The target is a bacterial protein containing an ABM domain. The site of interest is mostly helical, with an acidic, polar surface broken by two phenylalanines. The binder is an 85-residue minibinder that meets it with its first two helices.

Target sequence: MFVVLYRWSLIHGAEESFVSAWQEVTKYFLDNFDSLGSRLHKGDDGIWYAYAQWKSAEQRNFAAENSPDLEDVFKQMRNATKERYSEIVLDIHSDLLKRGNLD

Starting binder: SQEYREAKQRVLAYIGEVNRLVLKLNKIAKQKGNKRAARRYRAVLKRLTDLYIRAARSMTLQEYYDALAYLDGLNAEHQAALRAQ

Structure prediction before any mutation:
Amino acid sequence: MFVVLYRWSLIHGAEESFVSAWQEVTKYFLDNFDSLGSRLHKGDDGIWYAYAQWKSAEQRNFAAENSPDLEDVFKQMRNATKERYSEIVLDIHSDLLKRGNLD
Amino acid sequence: SQEYREAKQRVLAYIGEVNRLVLKLNKIAKQKGNKRAARRYRAVLKRLTDLYIRAARSMTLQEYYDALAYLDGLNAEHQAALRAQ
């Protein structure tokens, strides 16, 4: 299990563009690289956070390095980003989250 | 050994090459609405991801050579599929 927290500050007014591109990248990784998924968060500090899970760091690196179809989408994310902070690798020490209900 | 490191590097690079080829075919299948082909290509992509994880961690030298032979077959199959588009 590889768990990573991505962090960005966005260009003012570019939030919708960023979210759209982020969704496309995340769906692409789910569909084509068997990723374990991700959740995007807008922090109350103005920073945007994505919690992501992968089977391994090698899988994440492979997906990131072998997705030529995403070149324009990655550019859209970069163009919406003011600053991308260093990623934080997390180790799941305890997991007590409830599974989501279908309602 | 040098032979081991070279075999590993060659396998990892070749998986990437074949993966990009299959990604192209999957994109074409999706654009044409061919759900059956898209499902088959997604299964191949999953196998390539699993192979990459194993190869990046560790294999024996013989397993790396077996992976190269497997990738040769997979590459030939999907190159032919791309030409048929």

All structures and binding effects here are computed estimates that experiments would have to confirm. Mutations are always in the binder, and each mutant is compared with the parent, the best design up to that point.

## Mutant 1: L45F+A56L

The predicted call on L45F+A56L is much weaker binding than the parent. In helix 2, L45 originally rests against target N32 and A56 against target E58. With both enlarged, the complex cannot be modelled reliably, so crowding is only a guess.

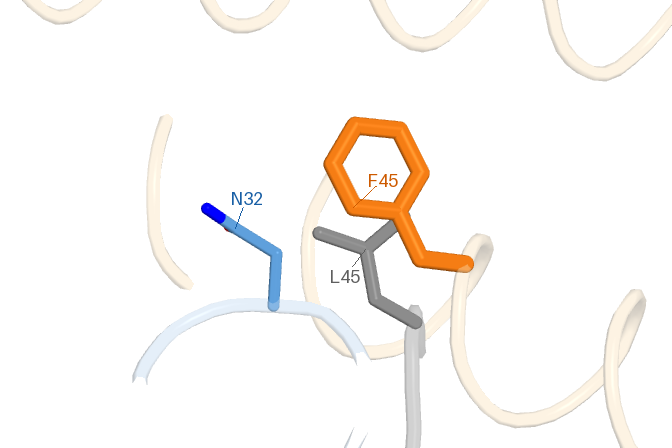
L45F near target N32, with the old side chain gray, the new one orange and target residues blue. In every panel, a dashed line is a polar contact in that particular model; the text follows the consensus of the predictions, so the two can differ.

## Mutant 2: N19A+I53T

The model says N19A+I53T greatly strengthens the interface. In helix 1, alanine keeps N19's contact with target F62, plausibly suiting the ring better than a polar amide. In helix 2, I53 touches target K55 and Q59, while threonine meets target E58 instead. Binder R57 gains a salt bridge to that glutamate, and T49 reaches target F62. The pair shares the credit and carries forward.

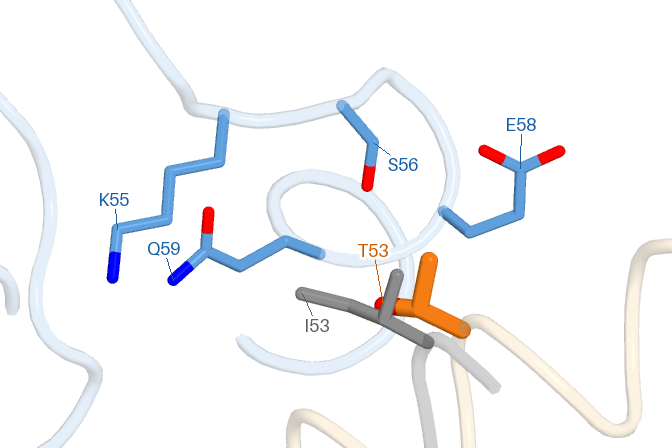
I53T with target K55, S56, E58 and Q59.

## Mutant 3: R20F

R20F is expected to bind less tightly than the parent. R20, in helix 1, hydrogen-bonds to target N66 and leans on target P68. Phenylalanine keeps the proline contact but cannot supply the bond, a likely cost. Binder A19 also loses touch with target F62.

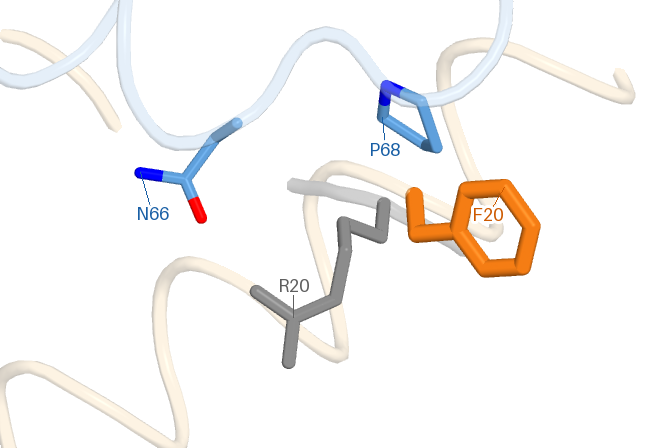
R20F with target N66 and P68.

## Mutant 4: T53M

For T53M, predicted binding is about level with the parent. Methionine trades threonine's contact with target E58 for target K55 and Q59. Binder R57 packs less against the glutamate, while R20 settles against target N66. These shifts may cancel, and T53 stays.

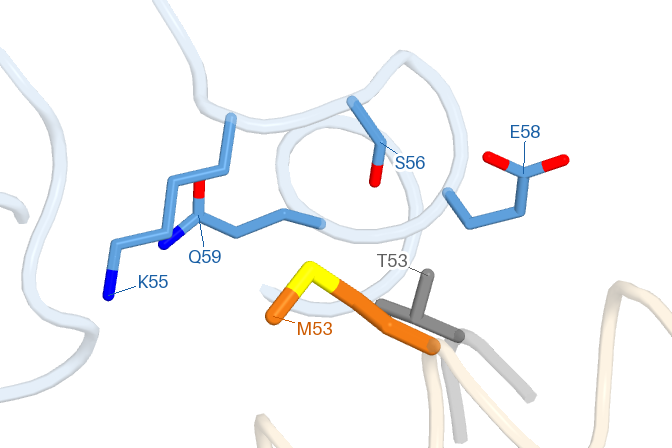
T53M with target K55, S56, E58 and Q59.

## Mutant 5: R20M+L45A

R20M+L45A draws a prediction of sharply weakened binding. Methionine still meets target P68 but gives up the hydrogen bond to target N66. L45 only grazes target N32, and alanine makes no lasting contact at all. Binder N26 loses its bond to target N32 too, so either mutation could be responsible.

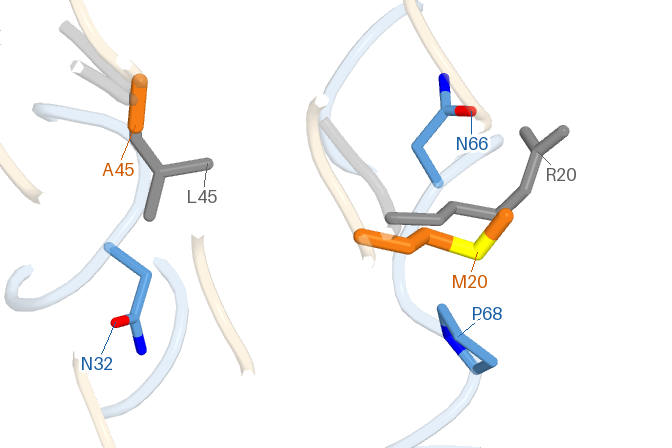
R20M+L45A with target N32, N66 and P68.

## Mutant 6: R42E+L48M

In the model, R42E+L48M badly weakens the interface. Both helix 2 residues make only slight contact in the parent, R42 with target D31 and L48 with target F62. The mutant has no dependable docked structure. Glutamate near an aspartate could be repelled, though that effect is not separated from the methionine's.

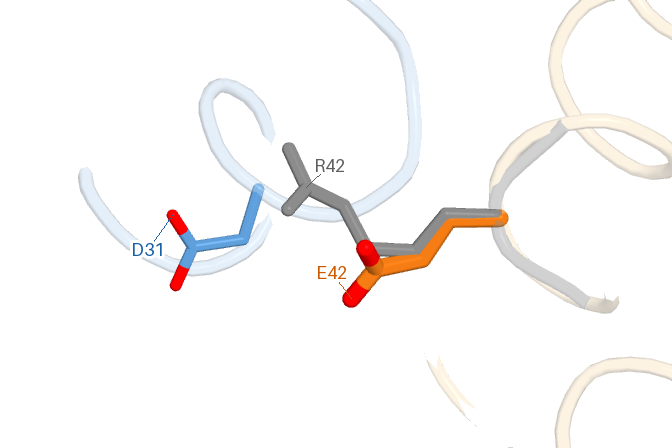
R42E near target D31, with the mutant laid onto the earlier design's pose.

## Mutant 7: A19L+R57K

A19L+R57K is predicted to bind far less tightly than the parent. Leucine adds target F33 to alanine's contact with target F62. Lysine stays against target E58 but loses arginine's salt bridge, and binder T53 leaves that glutamate to hydrogen-bond with target S56. The lost bridge or crowding at 19 may outweigh the added contacts.

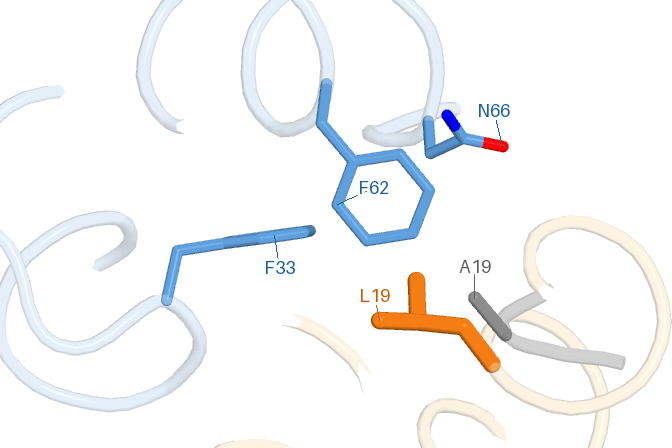
A19L with target F33, F62 and N66.

## Mutant 8: L23F+T49F

The computed result for L23F+T49F is a large loss. In the parent, L23 in helix 1 nestles against target N32 and F33, and T49 in helix 2 against target Q59 and F62. Two new rings may overfill this space, but the mutant's placement is too uncertain to tell.

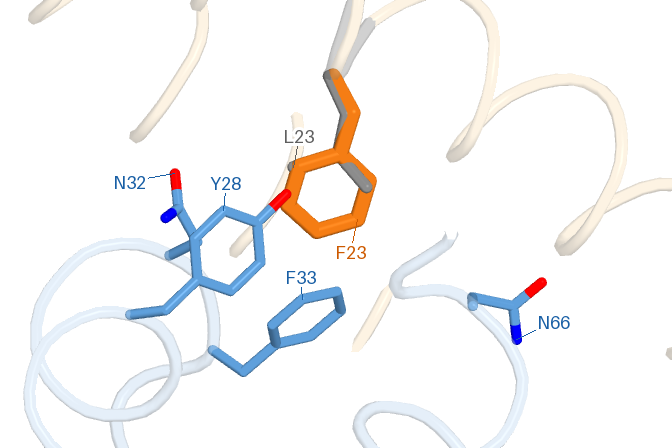
L23F near target Y28, N32, F33 and N66, with the mutant laid onto the earlier design's pose.

## Mutant 9: I15L+L23F

The call on I15L+L23F is much weaker predicted binding. I15, in helix 1, normally touches target F62, and leucine changes its branching without changing its size. Again no trustworthy complex emerges. Sharing L23F with the previous mutant casts suspicion on that ring without isolating it.

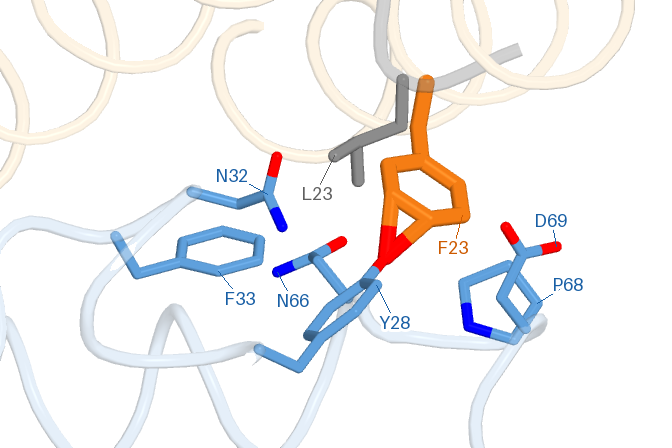
L23F with target Y28, N32, F33, N66, P68 and D69.

## Mutant 10: T49I

The model says T49I strengthens the interface. Isoleucine retains threonine's contacts with target Q59 and F62 and adds target F33. Both side chains branch near the backbone, but isoleucine replaces the hydroxyl with a longer hydrocarbon arm, which probably suits the two aromatic rings. This becomes the parent.

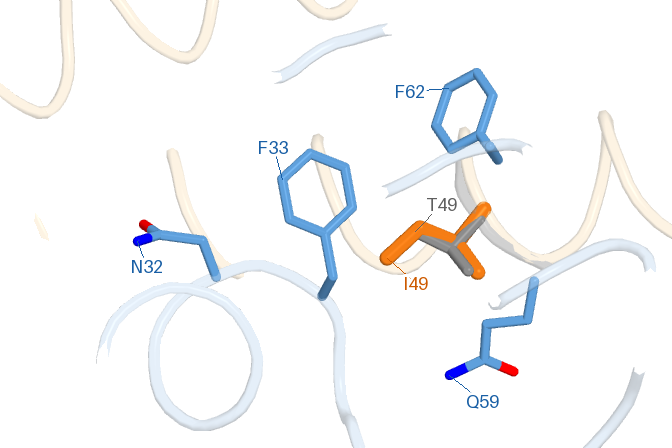
T49I with target N32, F33, Q59 and F62.

## Mutant 11: G16T+T53L

G16T+T53L is expected to bind much less tightly than the parent. Threonine at 16, in helix 1, only skims target F62 and N66, as glycine does. Leucine at 53 keeps target E58 and adds target Q59. Binder R20 moves from target P68 to the backbone of target E65, while Y52 loses its contact with target E58 and its hydrogen bond to E65. The harm may come through these displaced neighbours.

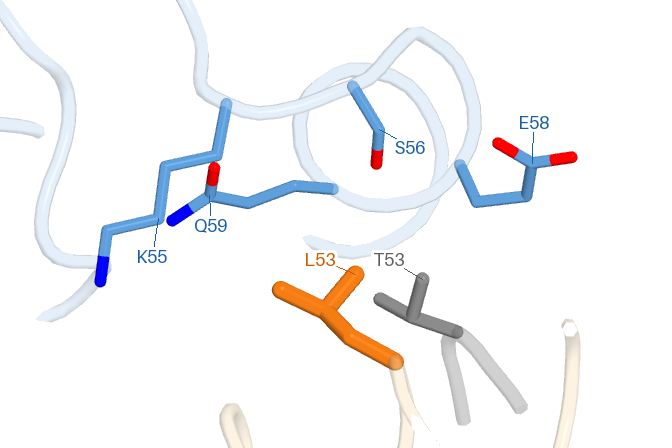
T53L with target K55, S56, E58 and Q59.

## Mutant 12: I15V+L45F

For I15V+L45F, the prediction is a steep loss. Valine still reaches target F62. Phenylalanine turns L45's glancing contact into packing with target N32, F33 and F62, and binder R42 gains polar contacts. However, I49 loses target F33 and N26 loses its bond to target N32. The ring may be displacing useful contacts, though valine could contribute.

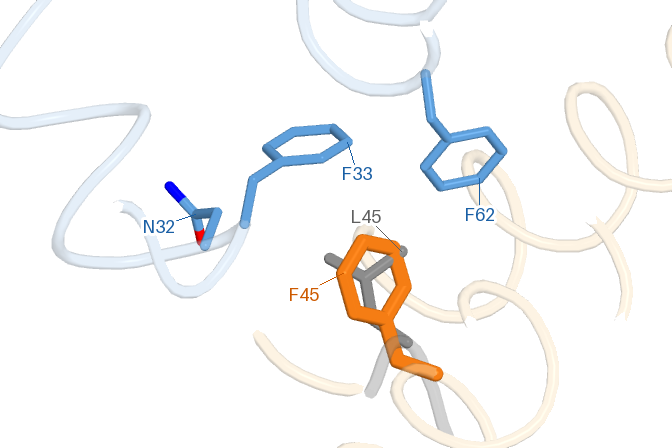
L45F with target N32, F33 and F62.

## Mutant 13: T53I

T53I, which restores the starting residue, weakens predicted binding. Isoleucine meets target E58 as threonine does, but binder Y52 loses its hydrogen bond to target E65. Methionine was tolerated here earlier, so shape may matter more than size or polarity alone. The reversal suggests that I53T contributed to mutant 2's gain.

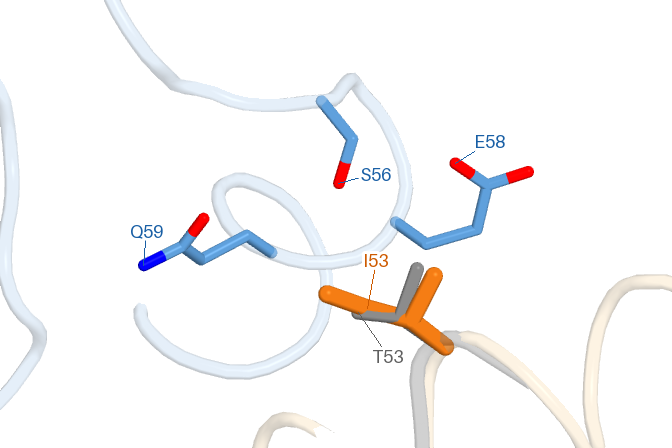
T53I with target S56, E58 and Q59.

## Mutant 14: L23D

According to the model, L23D severely weakens the interface. Leucine's contacts with target N32 and F33 give way to a complex that cannot be placed with confidence. A short, charged side chain is probably a poor cover for an aromatic ring, especially on an already acidic surface.

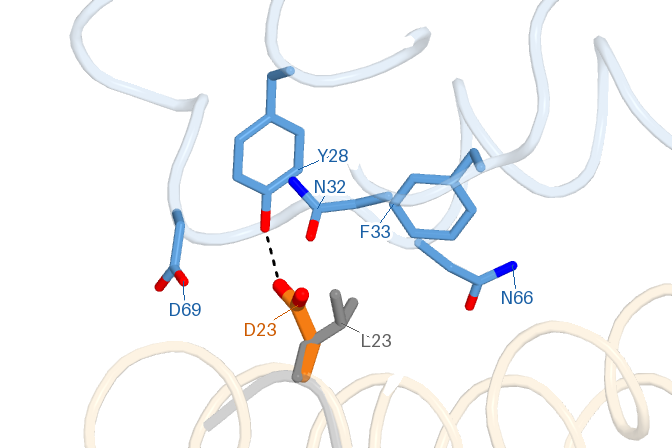
L23D with target Y28, N32, F33, N66 and D69.

## Mutant 15: G16N

G16N is predicted to bind less tightly than the parent. Where glycine hardly reaches the target, asparagine hydrogen-bonds to target E65 and N66. Yet binder R20 again shifts from target P68 to the E65 backbone, and Y52 leaves target E58. Both changes also accompany G16T+T53L, suggesting that a side chain at 16 disturbs the surrounding fit.

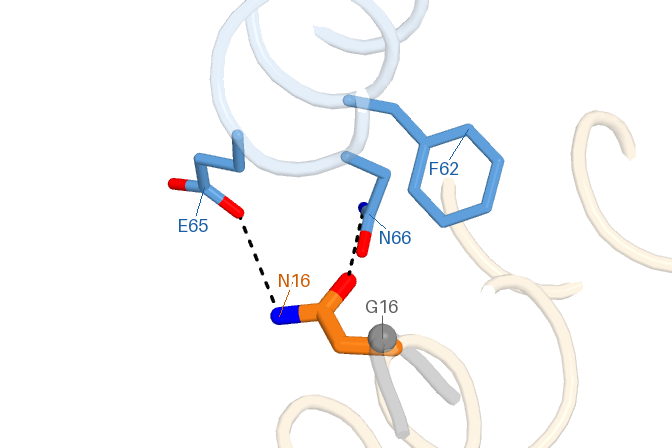
G16N with target F62, E65 and N66.

## Mutant 16: N26V+L45M

For N26V+L45M, the computed result is a gain over the parent. Valine, in helix 1, gives up N26's hydrogen bond and only brushes target N32. Methionine reaches target F33, perhaps helped by a flexibility that leucine lacks. Binder R42 now lies against target D31 and hydrogen-bonds to its backbone and to target N32, while A56 loses target E58. Neither mutation is tested alone, and both carry forward.

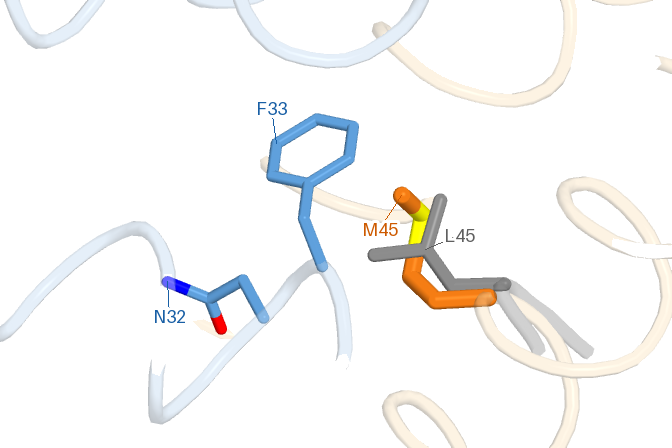
L45M with target N32 and F33.

## Mutant 17: M45E

The prediction for M45E is much weaker binding. Methionine's packing against target F33 dwindles to faint contact with target N32 and F33. Binder R42 gains a salt bridge to target D34 but loses its packing with target D31 and its bond to N32, and L23 loses N32 too. A carboxylate seems ill-suited to this aromatic patch with acidic neighbours.

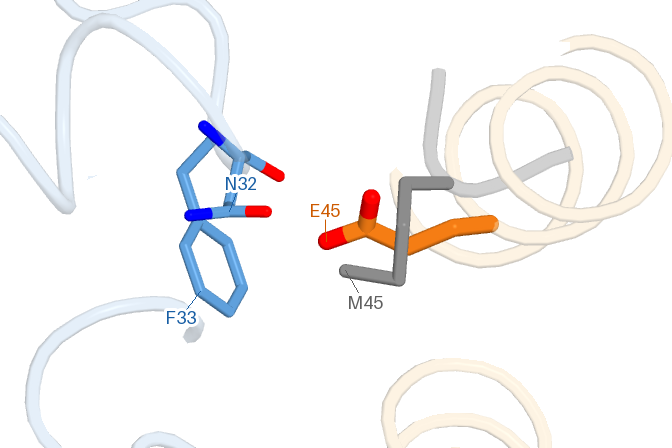
M45E with target N32 and F33.

## Mutant 18: R20V+I49N

The model says R20V+I49N weakens the interface. Valine keeps target P68 but drops the bond to target N66. Asparagine keeps target F33 and F62, though with a polar group, and loses target Q59. Binder K27's salt bridge to target D69 disappears, while K46 gains one to target D34 but nears the like-charged target K55. Either mutation could explain the decline.

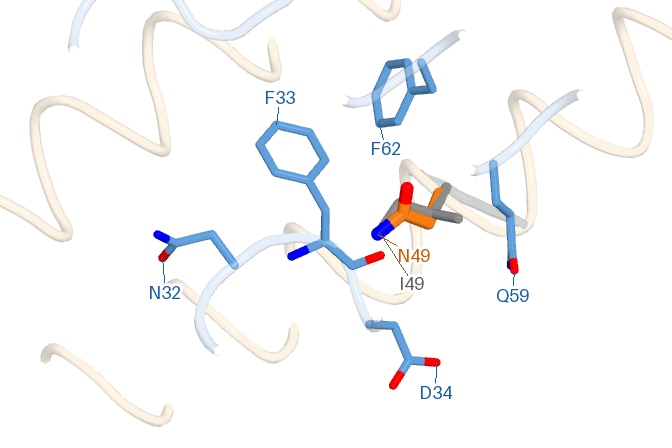
I49N with target N32, F33, D34, Q59 and F62.

## Mutant 19: R20Q+L23F

R20Q+L23F is expected to bind far less tightly than the parent. Glutamine stays against target P68 and hydrogen-bonds to the backbone of target N66. Phenylalanine keeps target N32 but swaps leucine's contact with target F33 for target Y28. Binder M45 also loses F33, and R42 loses its packing with target D31 and its bond to N32. The ring plausibly disrupts this cluster, though losing arginine may matter too.

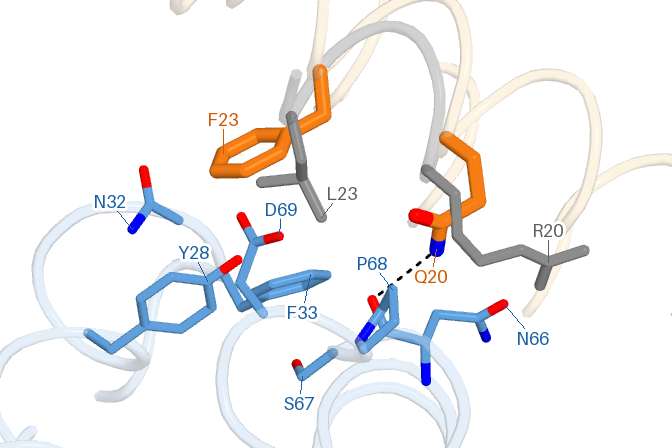
R20Q+L23F with target Y28, N32, F33, N66, S67, P68 and D69.

## What this target wants

The best design is mutant 16, carrying N19A+N26V+L45M+T49I+I53T. Its interface is modelled with confidence, and its predicted binding is far better than the starting binder's.

Final binder: SQEYREAKQRVLAYIGEVARLVLKLVKIAKQKGNKRAARRYRAVMKRLIDLYTRAARSMTLQEYYDALAYLDGLNAEHQAALRAQ

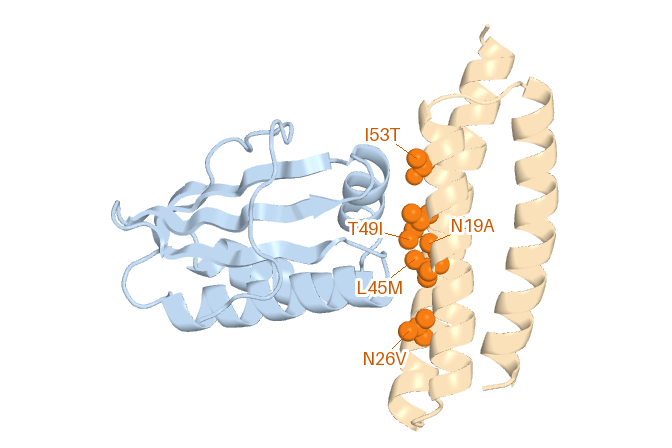
The final complex, with the target pale blue, the binder pale orange and side chains that differ from the start as orange spheres.

The predictions favor nonpolar side chains of modest bulk over the target's two phenylalanines. Binder L23 and M45 cover target F33, binder I15 and A19 meet target F62, and I49 spans both. Binder Y52 lies across target F62 and E58, with threonine at 53 beside that glutamate, although methionine there does about as well.

Around this core, they favor long, positively charged binder residues: R20 at target N66 and P68, K27 at target D69, R42 at target D31 and N32, and R57 at target E58. Every mutant that replaces one of those arginines fares worse, though only position 20 is tested alone.

They argue against acidic residues at binder positions 23 and 45, isoleucine at 53, and replacing glycine at 16. Phenylalanine at 23, 45 or 49 also looks risky, though it appears only in double mutants. Extra contacts can accompany a predicted loss, so a new side chain is best judged together with what happens to its neighbours.